# Mutations in a minibinder against an ArsR family transcriptional regulator

The target is an ArsR family transcriptional regulator.

Target sequence: MPIEKVQAEHQRIKILIALKESPDYGANTSMLHDVLNIYALGCSSAQLKTLLNWLEENGYVENEKLSESTWVARITDTGMDVAEGRSTVPGIKRPDPRSSL

Starting binder sequence: MEHLTAKEIETAAEDLYREGEISPIQRLILLDVAAMPEPMRRRLARRFPRNLRRTVERYVRRQ

In silico complex, binder last:
Amino acid sequence: MPIEKVQAEHQRIKILIALKESPDYGANTSMLHDVLNIYALGCSSAQLKTLLNWLEENGYVENEKLSESTWVARITDTGMDVAEGRSTVPGIKRPDPRSSL
Amino acid sequence: MEHLTAKEIETAAEDLYREGEISPIQRLILLDVAAMPEPMRRRLARRFPRNLRRTVERYVRRQ
């Protein structure tokens, strides 16, 4: 449980930074899945949806659910504050200032 | 891809992005990986999607 909580915190910050750096501040679930996999934070499609729903519930992203397999997430202003390190919140890892992602 | 130097990856990322061959997020991933120590760079490069890996390798071979 603590390890799973720590992994989710890393996954959430990585998602927010990827959205921040994406055109129009949004990305589809396929792109987000690729980003997480590259950084050894890969997860199932169901877990990615759980991460995105959590971020939306807390006001950090907005999800457009085009189909069961394809969502488009877009970062909010509040999510930008977290991604850029202006806010620190429970459940999301602080961004590393050395890294673009 | 694992054998490429940091400079080769960095140059490929900028040129491929300018040419429209990779997305903005793909550019950032390549730059981030290029900035890592060589052992970490090798490990993460193995996780790249095949098409991205082939695109970068083809660019470097042209140089």
């Amino acid at each position: 449980m603590p390890i799973e909580k720590v992994q989710a915190e890393h996954q959430r910050i990585k998602i927010l930074i990827a959205l921040k750096e994406s055109p129009d501040y949004g990305a589809n679930t396929s792109m987000l899945h690729d980003v997480l996999n590259i950084y050894a934070l890969g997860c199932s499609s169901a877990q990615l949806k759980t991460l995105l729903n959590w971020l939306e519930e807390n006001g950090y992203v907005e999800n457009e659910k085009l189909s069961e397999s394809t969502w488009v997430a877009r970062i909010t202003d509040t999510g930008m504050d977290v991604a850029e390190g202006r806010s620190t919140v429970p459940g999301i890892k602080r961004p590393d200032p050395r890294s673009s992602l | 891809m694992e054998h490429l130097t940091a400079k080769e990856i960095e140059t490929a990322a900028e040129d491929l992005y300018r040419e429209g061959e990779i997305s903005p997020i793909q550019r950032l991933i390549l730059l981030d990986v290029a900035a890592m120590p060589e052992p970490m760079r090798r490990r993460l490069a193995r996780r790249f999607p095949r098409n991205l890996r082939r695109t970068v390798e083809r660019y470097v071979r042209r140089q």

All structures and binding outcomes described here are computed predictions, not measurements.

## Step 1: I9L

Binder Ile9, in helix 1, makes no lasting contact with the target. Predicted binding after I9L is better than that of the starting design, and this variant becomes the running best. Leu9 also stays clear of the target, so the contacts do not explain the gain.

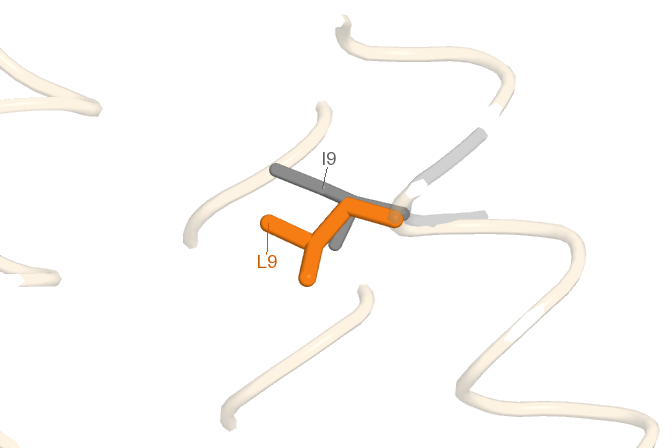
I9L, with the old side chain gray and the new one orange; target residues, blue in other close-ups, are too distant to appear. Throughout, dashed lines are the polar contacts of just the one model drawn; only those that persist from model to model count as bonds in the text.

## Step 2: E14D, S23N and F48A

Binder Glu14, in helix 1, has no stable target partner. In the binder's loops, Ser23 grazes target Met31 and Phe48 rests against target Ile38. For this variant, we'd expect binding to be far weaker than the running best's, and it is dropped. It cannot be placed reliably on the target. Removing the Phe48 ring is a plausible cause, although the mutations are not tested separately.

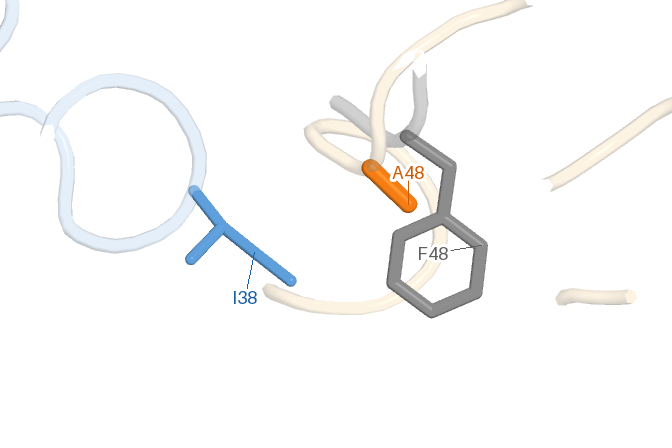
F48A beside target Ile38.

## Step 3: P24N, L28V and L44M

In binder helix 2, Pro24 touches target Pro23 and Leu28 touches target Glu21; in helix 3, Leu44 meets target Tyr39. After these mutations, the binder is predicted to hold the target more tightly than the running best does, and all three are kept.

Asn24 hydrogen-bonds to the backbone of target Glu21, Val28 contacts target Glu21 and Leu101, and Met44 spans target Ile38 and Tyr39. Binder Arg47 loses its hydrogen bond to the backbone of target Asn37. The new polar contact and methionine's flexible reach may outweigh that loss, but no single mutation can be credited.

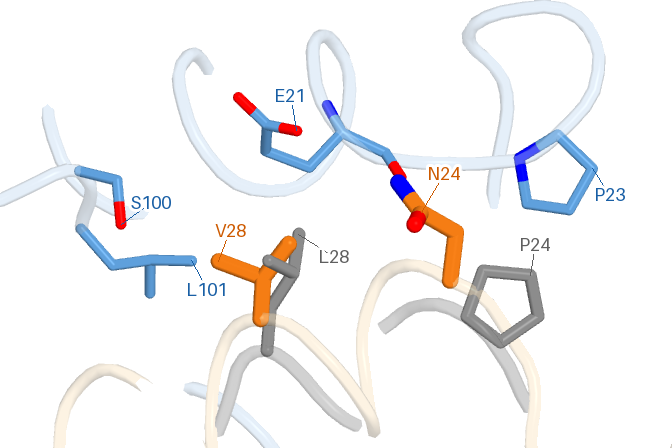
L28V and P24N with target Glu21, Pro23, Ser100 and Leu101.

## Step 4: N24K, I25L and R47Y

Binder Asn24 bonds to the backbone of target Glu21, and its helix 2 neighbor Ile25 lies against target Ala18, Glu21, Met31 and Leu101. Binder Arg47, in helix 3, contacts target Asn37, Ile38 and Ala40. Modelled binding after these mutations is far worse than that of the running best, which stays unchanged. No dependable binding arrangement emerges, and this step alone cannot assign the cause.

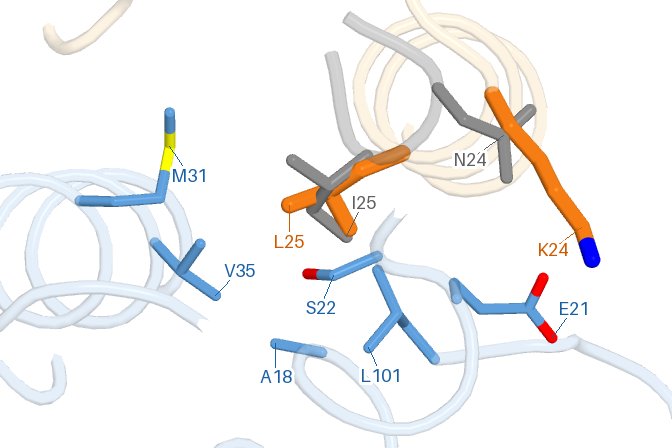
I25L and N24K with target Ala18, Glu21, Ser22, Met31, Val35 and Leu101.

## Step 5: R47Y

Here only binder Arg47, lying along target Asn37, Ile38 and Ala40, is replaced. The R47Y variant is expected to bind far more weakly than the running best and is discarded. Its position on the target is uncertain. A rigid ring probably cannot follow this surface as arginine's flexible chain does, and this mutation alone could account for step 4.

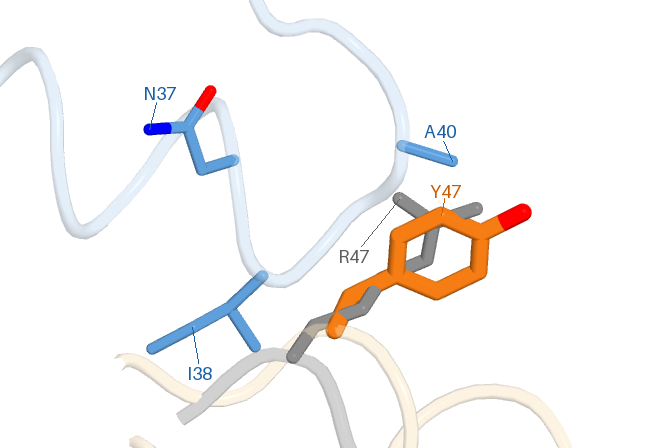
R47Y with target Asn37, Ile38 and Ala40.

## Step 6: F48L

Binder Phe48 sits in a loop, against target Ile38. After F48L, the modelled binder holds on far more loosely than the running best does, so Phe48 stays. Leu48 still touches target Ile38, and binder Arg47 even gains hydrogen bonds to the backbones of target Asn37 and Ile38. These contacts leave the loss unexplained; the larger ring may cover that isoleucine better or support the binder's own fold.

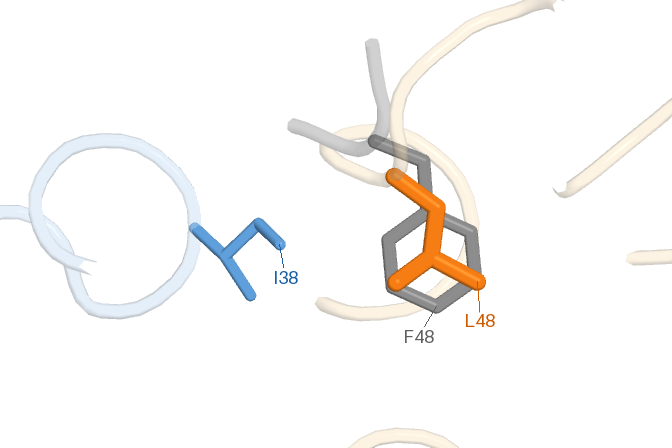
F48L beside target Ile38.

## Step 7: D32L

Binder Asp32, in helix 2, forms a hydrogen bond with target Tyr39. Computed binding after D32L is far worse than that of the running best, and the mutation is rejected. The variant has no well-defined placement on the target. Leucine's side chain cannot accept a hydrogen bond from a tyrosine hydroxyl, which suggests that this polar link helps anchor the helix.

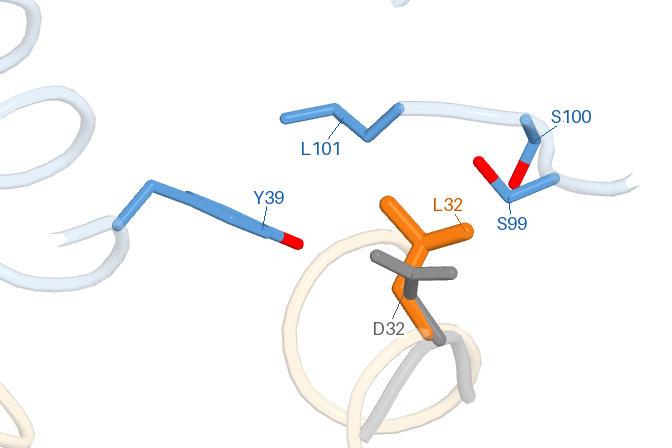
D32L, overlaid on the earlier design's pose, with target Tyr39, Ser99, Ser100 and Leu101.

## Step 8: I25L

Binder Ile25 contacts target Ala18, Glu21, Met31 and Leu101. For I25L alone, we'd expect binding to be stronger than the running best's, and the mutation is carried forward. Leu25 rests against target Ala18 and Glu21 and forms a backbone-to-backbone hydrogen bond with the latter, while binder Ile29 now reaches target Leu101. Moving the side-chain branch away from the backbone may let helix 2 settle more closely. The combination in step 4 thus concealed a favorable mutation.

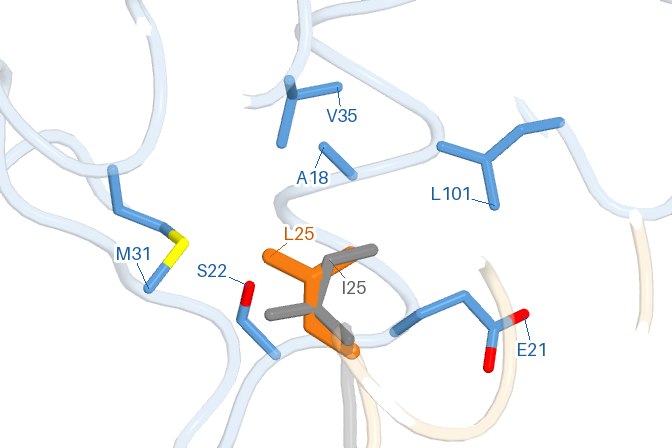
I25L with target Ala18, Glu21, Ser22, Met31, Val35 and Leu101.

## Step 9: P49I

Binder Pro49, a loop residue, touches target Asp34 and Ile38. After P49I, the binder's predicted hold is far looser than the running best's, so proline is retained. Ile49 meets only target Asp34, and contact with target Leu101 shifts from binder Ile29 to binder Asp32. Proline's constrained backbone probably shapes the loop to fit around target Ile38.

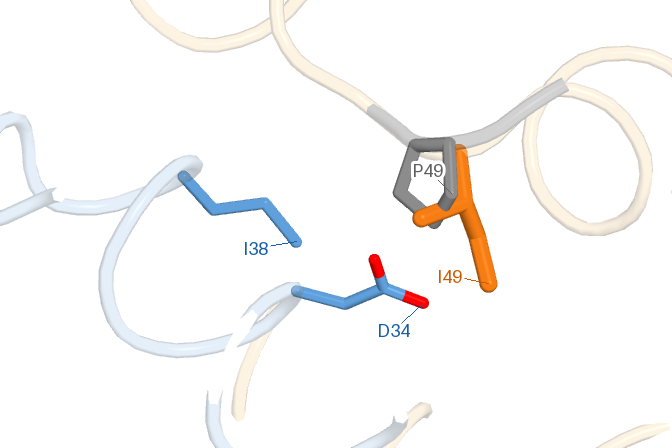
P49I with target Asp34 and Ile38.

## Step 10: V28L

Binder Val28 contacts target Glu21, Ser100 and Leu101, and this mutation restores the starting leucine. Predicted binding after V28L is better than that of the running best, and the variant takes its place.

Leu28 lies against target Glu21 and Ser100. Binder Leu25 gains contact with target Leu101, and binder Asp32 hydrogen-bonds to that residue's backbone, while binder Asn24 and Leu25 lose their bonds to the backbone of target Glu21. The longer side chain may seat helix 2 better against the target's C-terminal tail. This also suggests that valine was not the source of the gain in step 3, although position 25 has changed since.

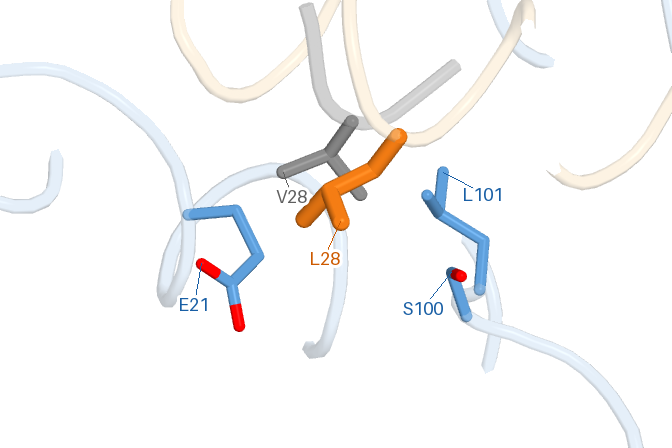
V28L with target Glu21, Ser100 and Leu101.

## Step 11: L28F, I29P and P49V

Binder Leu28 touches target Glu21 and Ser100, Ile29 meets target Ile38, Tyr39 and Leu101, and Pro49 meets target Asp34 and Ile38. We'd expect this variant to bind far more weakly than the running best, and it is set aside. No trustworthy complex is obtained. Proline at 29 may distort helix 2, and losing proline at 49 may loosen the loop, but the effects cannot be separated.

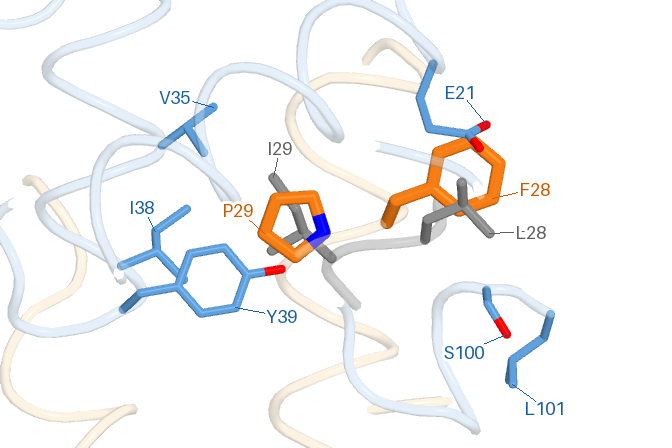
I29P and L28F with target Glu21, Val35, Ile38, Tyr39, Ser100 and Leu101.

## Step 12: R47L

In the running best, binder Arg47 runs along target Asn37, Ile38 and Ala40 and hydrogen-bonds to the Ile38 backbone. After R47L, the binder is predicted to hold on far more loosely, and arginine stays. Leu47 only brushes target Asn37, and binder Met44 loses target Tyr39, although binder Leu28 gains target Leu101. Leucine lacks arginine's reach and hydrogen-bond donors, and both probably matter here.

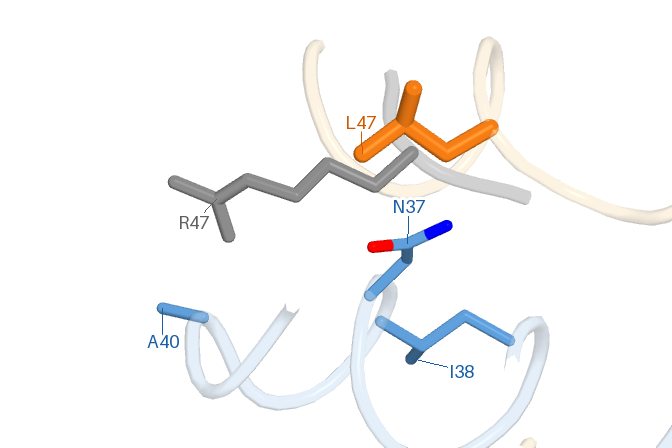
R47L with target Asn37, Ile38 and Ala40.

## Step 13: L28N

Binder Leu28, against target Glu21 and Ser100, becomes a polar residue of similar size. Modelled binding after L28N is far worse than that of the running best, so leucine remains. Asn28 keeps only target Glu21. Binder Asn24 loses a hydrogen bond to that glutamate, and binder Leu25 and Asp32 part from target Leu101 and Ser99, respectively. A nonpolar side chain here appears to support its neighbors' contacts, and asparagine is also less favorable in a helix.

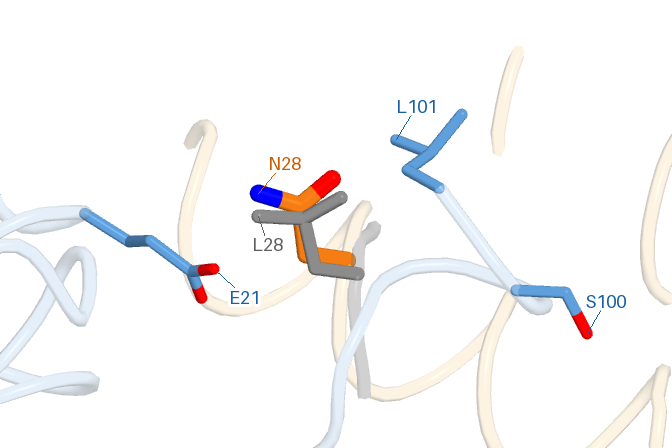
L28N with target Glu21, Ser100 and Leu101.

## Step 14: D32G, M44A and R47K

Binder Asp32 hydrogen-bonds to target Tyr39 and Ser100 and to the backbones of target Ser100 and Leu101, and it also touches target Ser99. Binder Met44 covers target Ile38 and Tyr39, while Arg47 engages target Asn37, Ile38 and Ala40. For this variant, expected binding is far weaker than the running best's, and none of the mutations is kept. Its docking is unresolved. Trimming side chains on both helices probably removes polar and nonpolar support together; whether lysine alone could replace arginine is unknown.

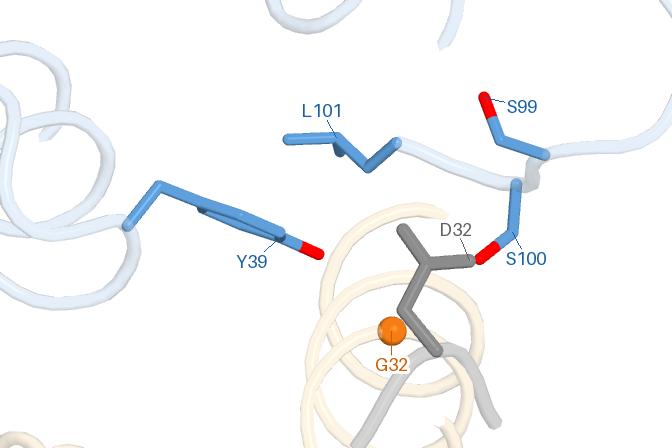
D32G with target Tyr39, Ser99, Ser100 and Leu101.

## Step 15: R47D

This mutation reverses the charge of binder Arg47, which contacts target Asn37, Ile38 and Ala40 and bonds to the Ile38 backbone. After R47D, the computed hold on the target is far looser than the running best's, and the variant is dropped.

Asp47 has no persistent target contact, and binder Ile29 and Met44 lose target Leu101 and Tyr39, respectively. New contacts from binder Ser23 to target Pro23 and binder Leu28 to target Leu101 do not compensate, nor does a backbone bond between binder Leu25 and target Glu21. Aspartate is probably too short, and its carboxylate cannot donate a hydrogen bond to a backbone carbonyl.

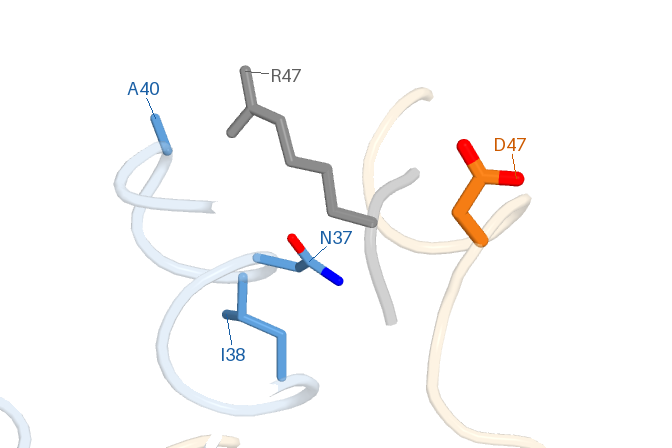
R47D with target Asn37, Ile38 and Ala40.

## Step 16: L28H, L31P and D32P

Along binder helix 2, Leu28 contacts target Glu21 and Ser100, Leu31 skims target Ser100, and Asp32 links target Tyr39 to the target's tail. Predicted binding after these mutations is far worse than that of the running best, which is retained. The variant finds no clear seat on the target. Two adjacent prolines probably break the helix, besides removing the Asp32 carboxylate; the histidine's contribution is unknown.

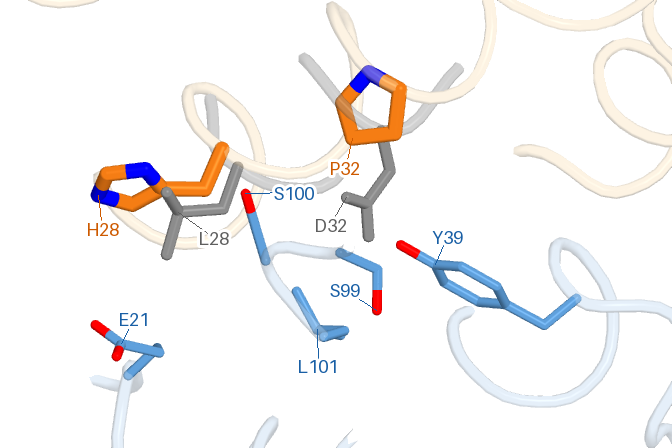
D32P and L28H, overlaid on the earlier design's pose, with target Glu21, Tyr39, Ser99, Ser100 and Leu101.

## Step 17: I29L, M44T and R47S

Binder Ile29 touches target Ile38, Tyr39 and Leu101, Met44 covers target Ile38 and Tyr39, and Arg47 lies along target Asn37, Ile38 and Ala40. For this variant, we'd expect binding to be weaker than the running best's, and it is not adopted.

Leu29 keeps the isoleucine's partners and adds target Val35, but Thr44 scarcely reaches target Ile38 and Ser47 makes no lasting contact. Binder Leu25 gains a backbone bond to target Glu21, and binder Leu28 reaches target Leu101. Gains along helix 2 may partly offset losses along helix 3, although I29L is not tested alone.

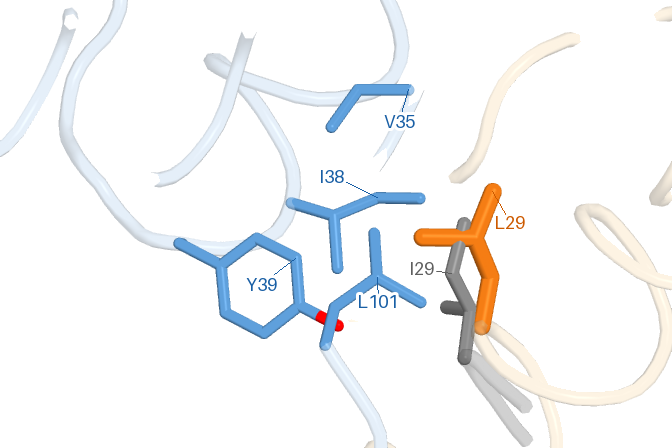
I29L with target Val35, Ile38, Tyr39 and Leu101.

## Step 18: I29T, M44L and R47I

Binder Ile29, Met44 and Arg47 surround target Ile38, and the first two also touch target Tyr39. After these mutations, the binder is predicted to hold on far more loosely than the running best does, and they are discarded. The bound arrangement is too uncertain to interpret. Loss of arginine is a likely contributor, given the single mutations at 47, and threonine may suit the nonpolar patch poorly.

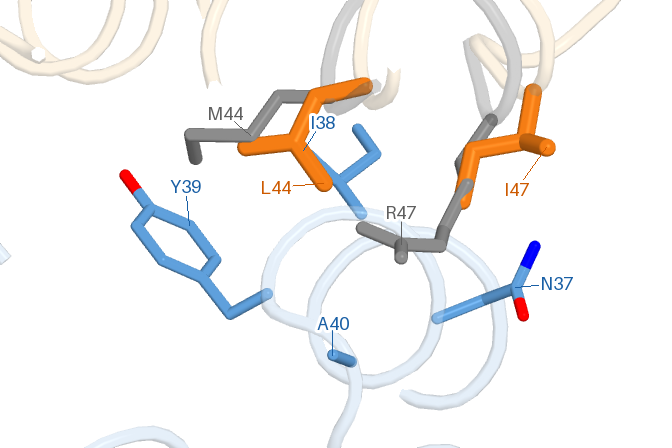
R47I and M44L, overlaid on the earlier design's pose, with target Asn37, Ile38, Tyr39 and Ala40.

## The design carrying I9L, P24N, I25L and L44M

The overall best is the design from step 10, in which position 28 has returned to leucine. Its predicted binding is far better than the starting design's, and its interface is modelled with confidence.

Final binder sequence: MEHLTAKELETAAEDLYREGEISNLQRLILLDVAAMPEPMRRRMARRFPRNLRRTVERYVRRQ

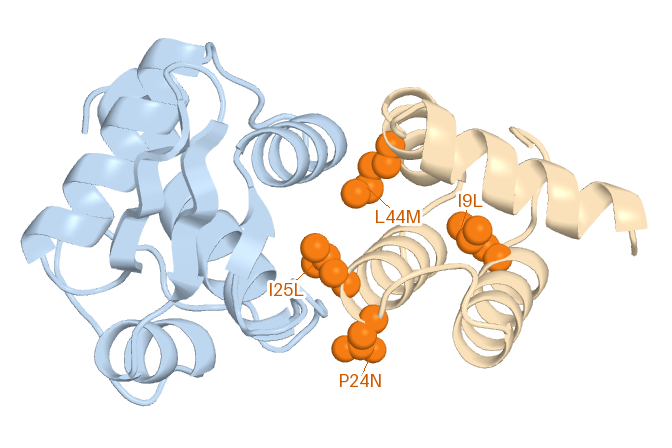
The final complex, with the target pale blue, the binder pale orange and side chains that differ from the start as orange spheres.

## What the predictions favor for this target

The predictions favor nonpolar cover over target Ile38 and Tyr39. Binder Ile29 and Met44 touch both, while Phe48 and Pro49 close around target Ile38. The aromatic ring at 48 and proline at 49 are strongly preferred over the aliphatic replacements tested singly.

Near target Glu21, the favored binder residues are leucines at 25 and 28, with Leu25 also covering target Ala18, Met31 and Leu101. Binder Asn24 supplies a hydrogen bond to that glutamate, although its benefit, like that of Met44, is never isolated. Away from the interface, binder Leu9 is favored for reasons that remain unclear.

Two polar binder residues appear to anchor the interface. Asp32 accepts hydrogen bonds from target Tyr39 and the target's tail, and Arg47 provides a long hydrogen-bond donor that reaches the backbone of target Ile38. Every variant replacing either has weaker predicted binding. The predictions argue against aromatic, aliphatic or acidic residues at 47, leucine at 32, asparagine at 28 and, on the evidence of combined mutations only, new prolines within helix 2.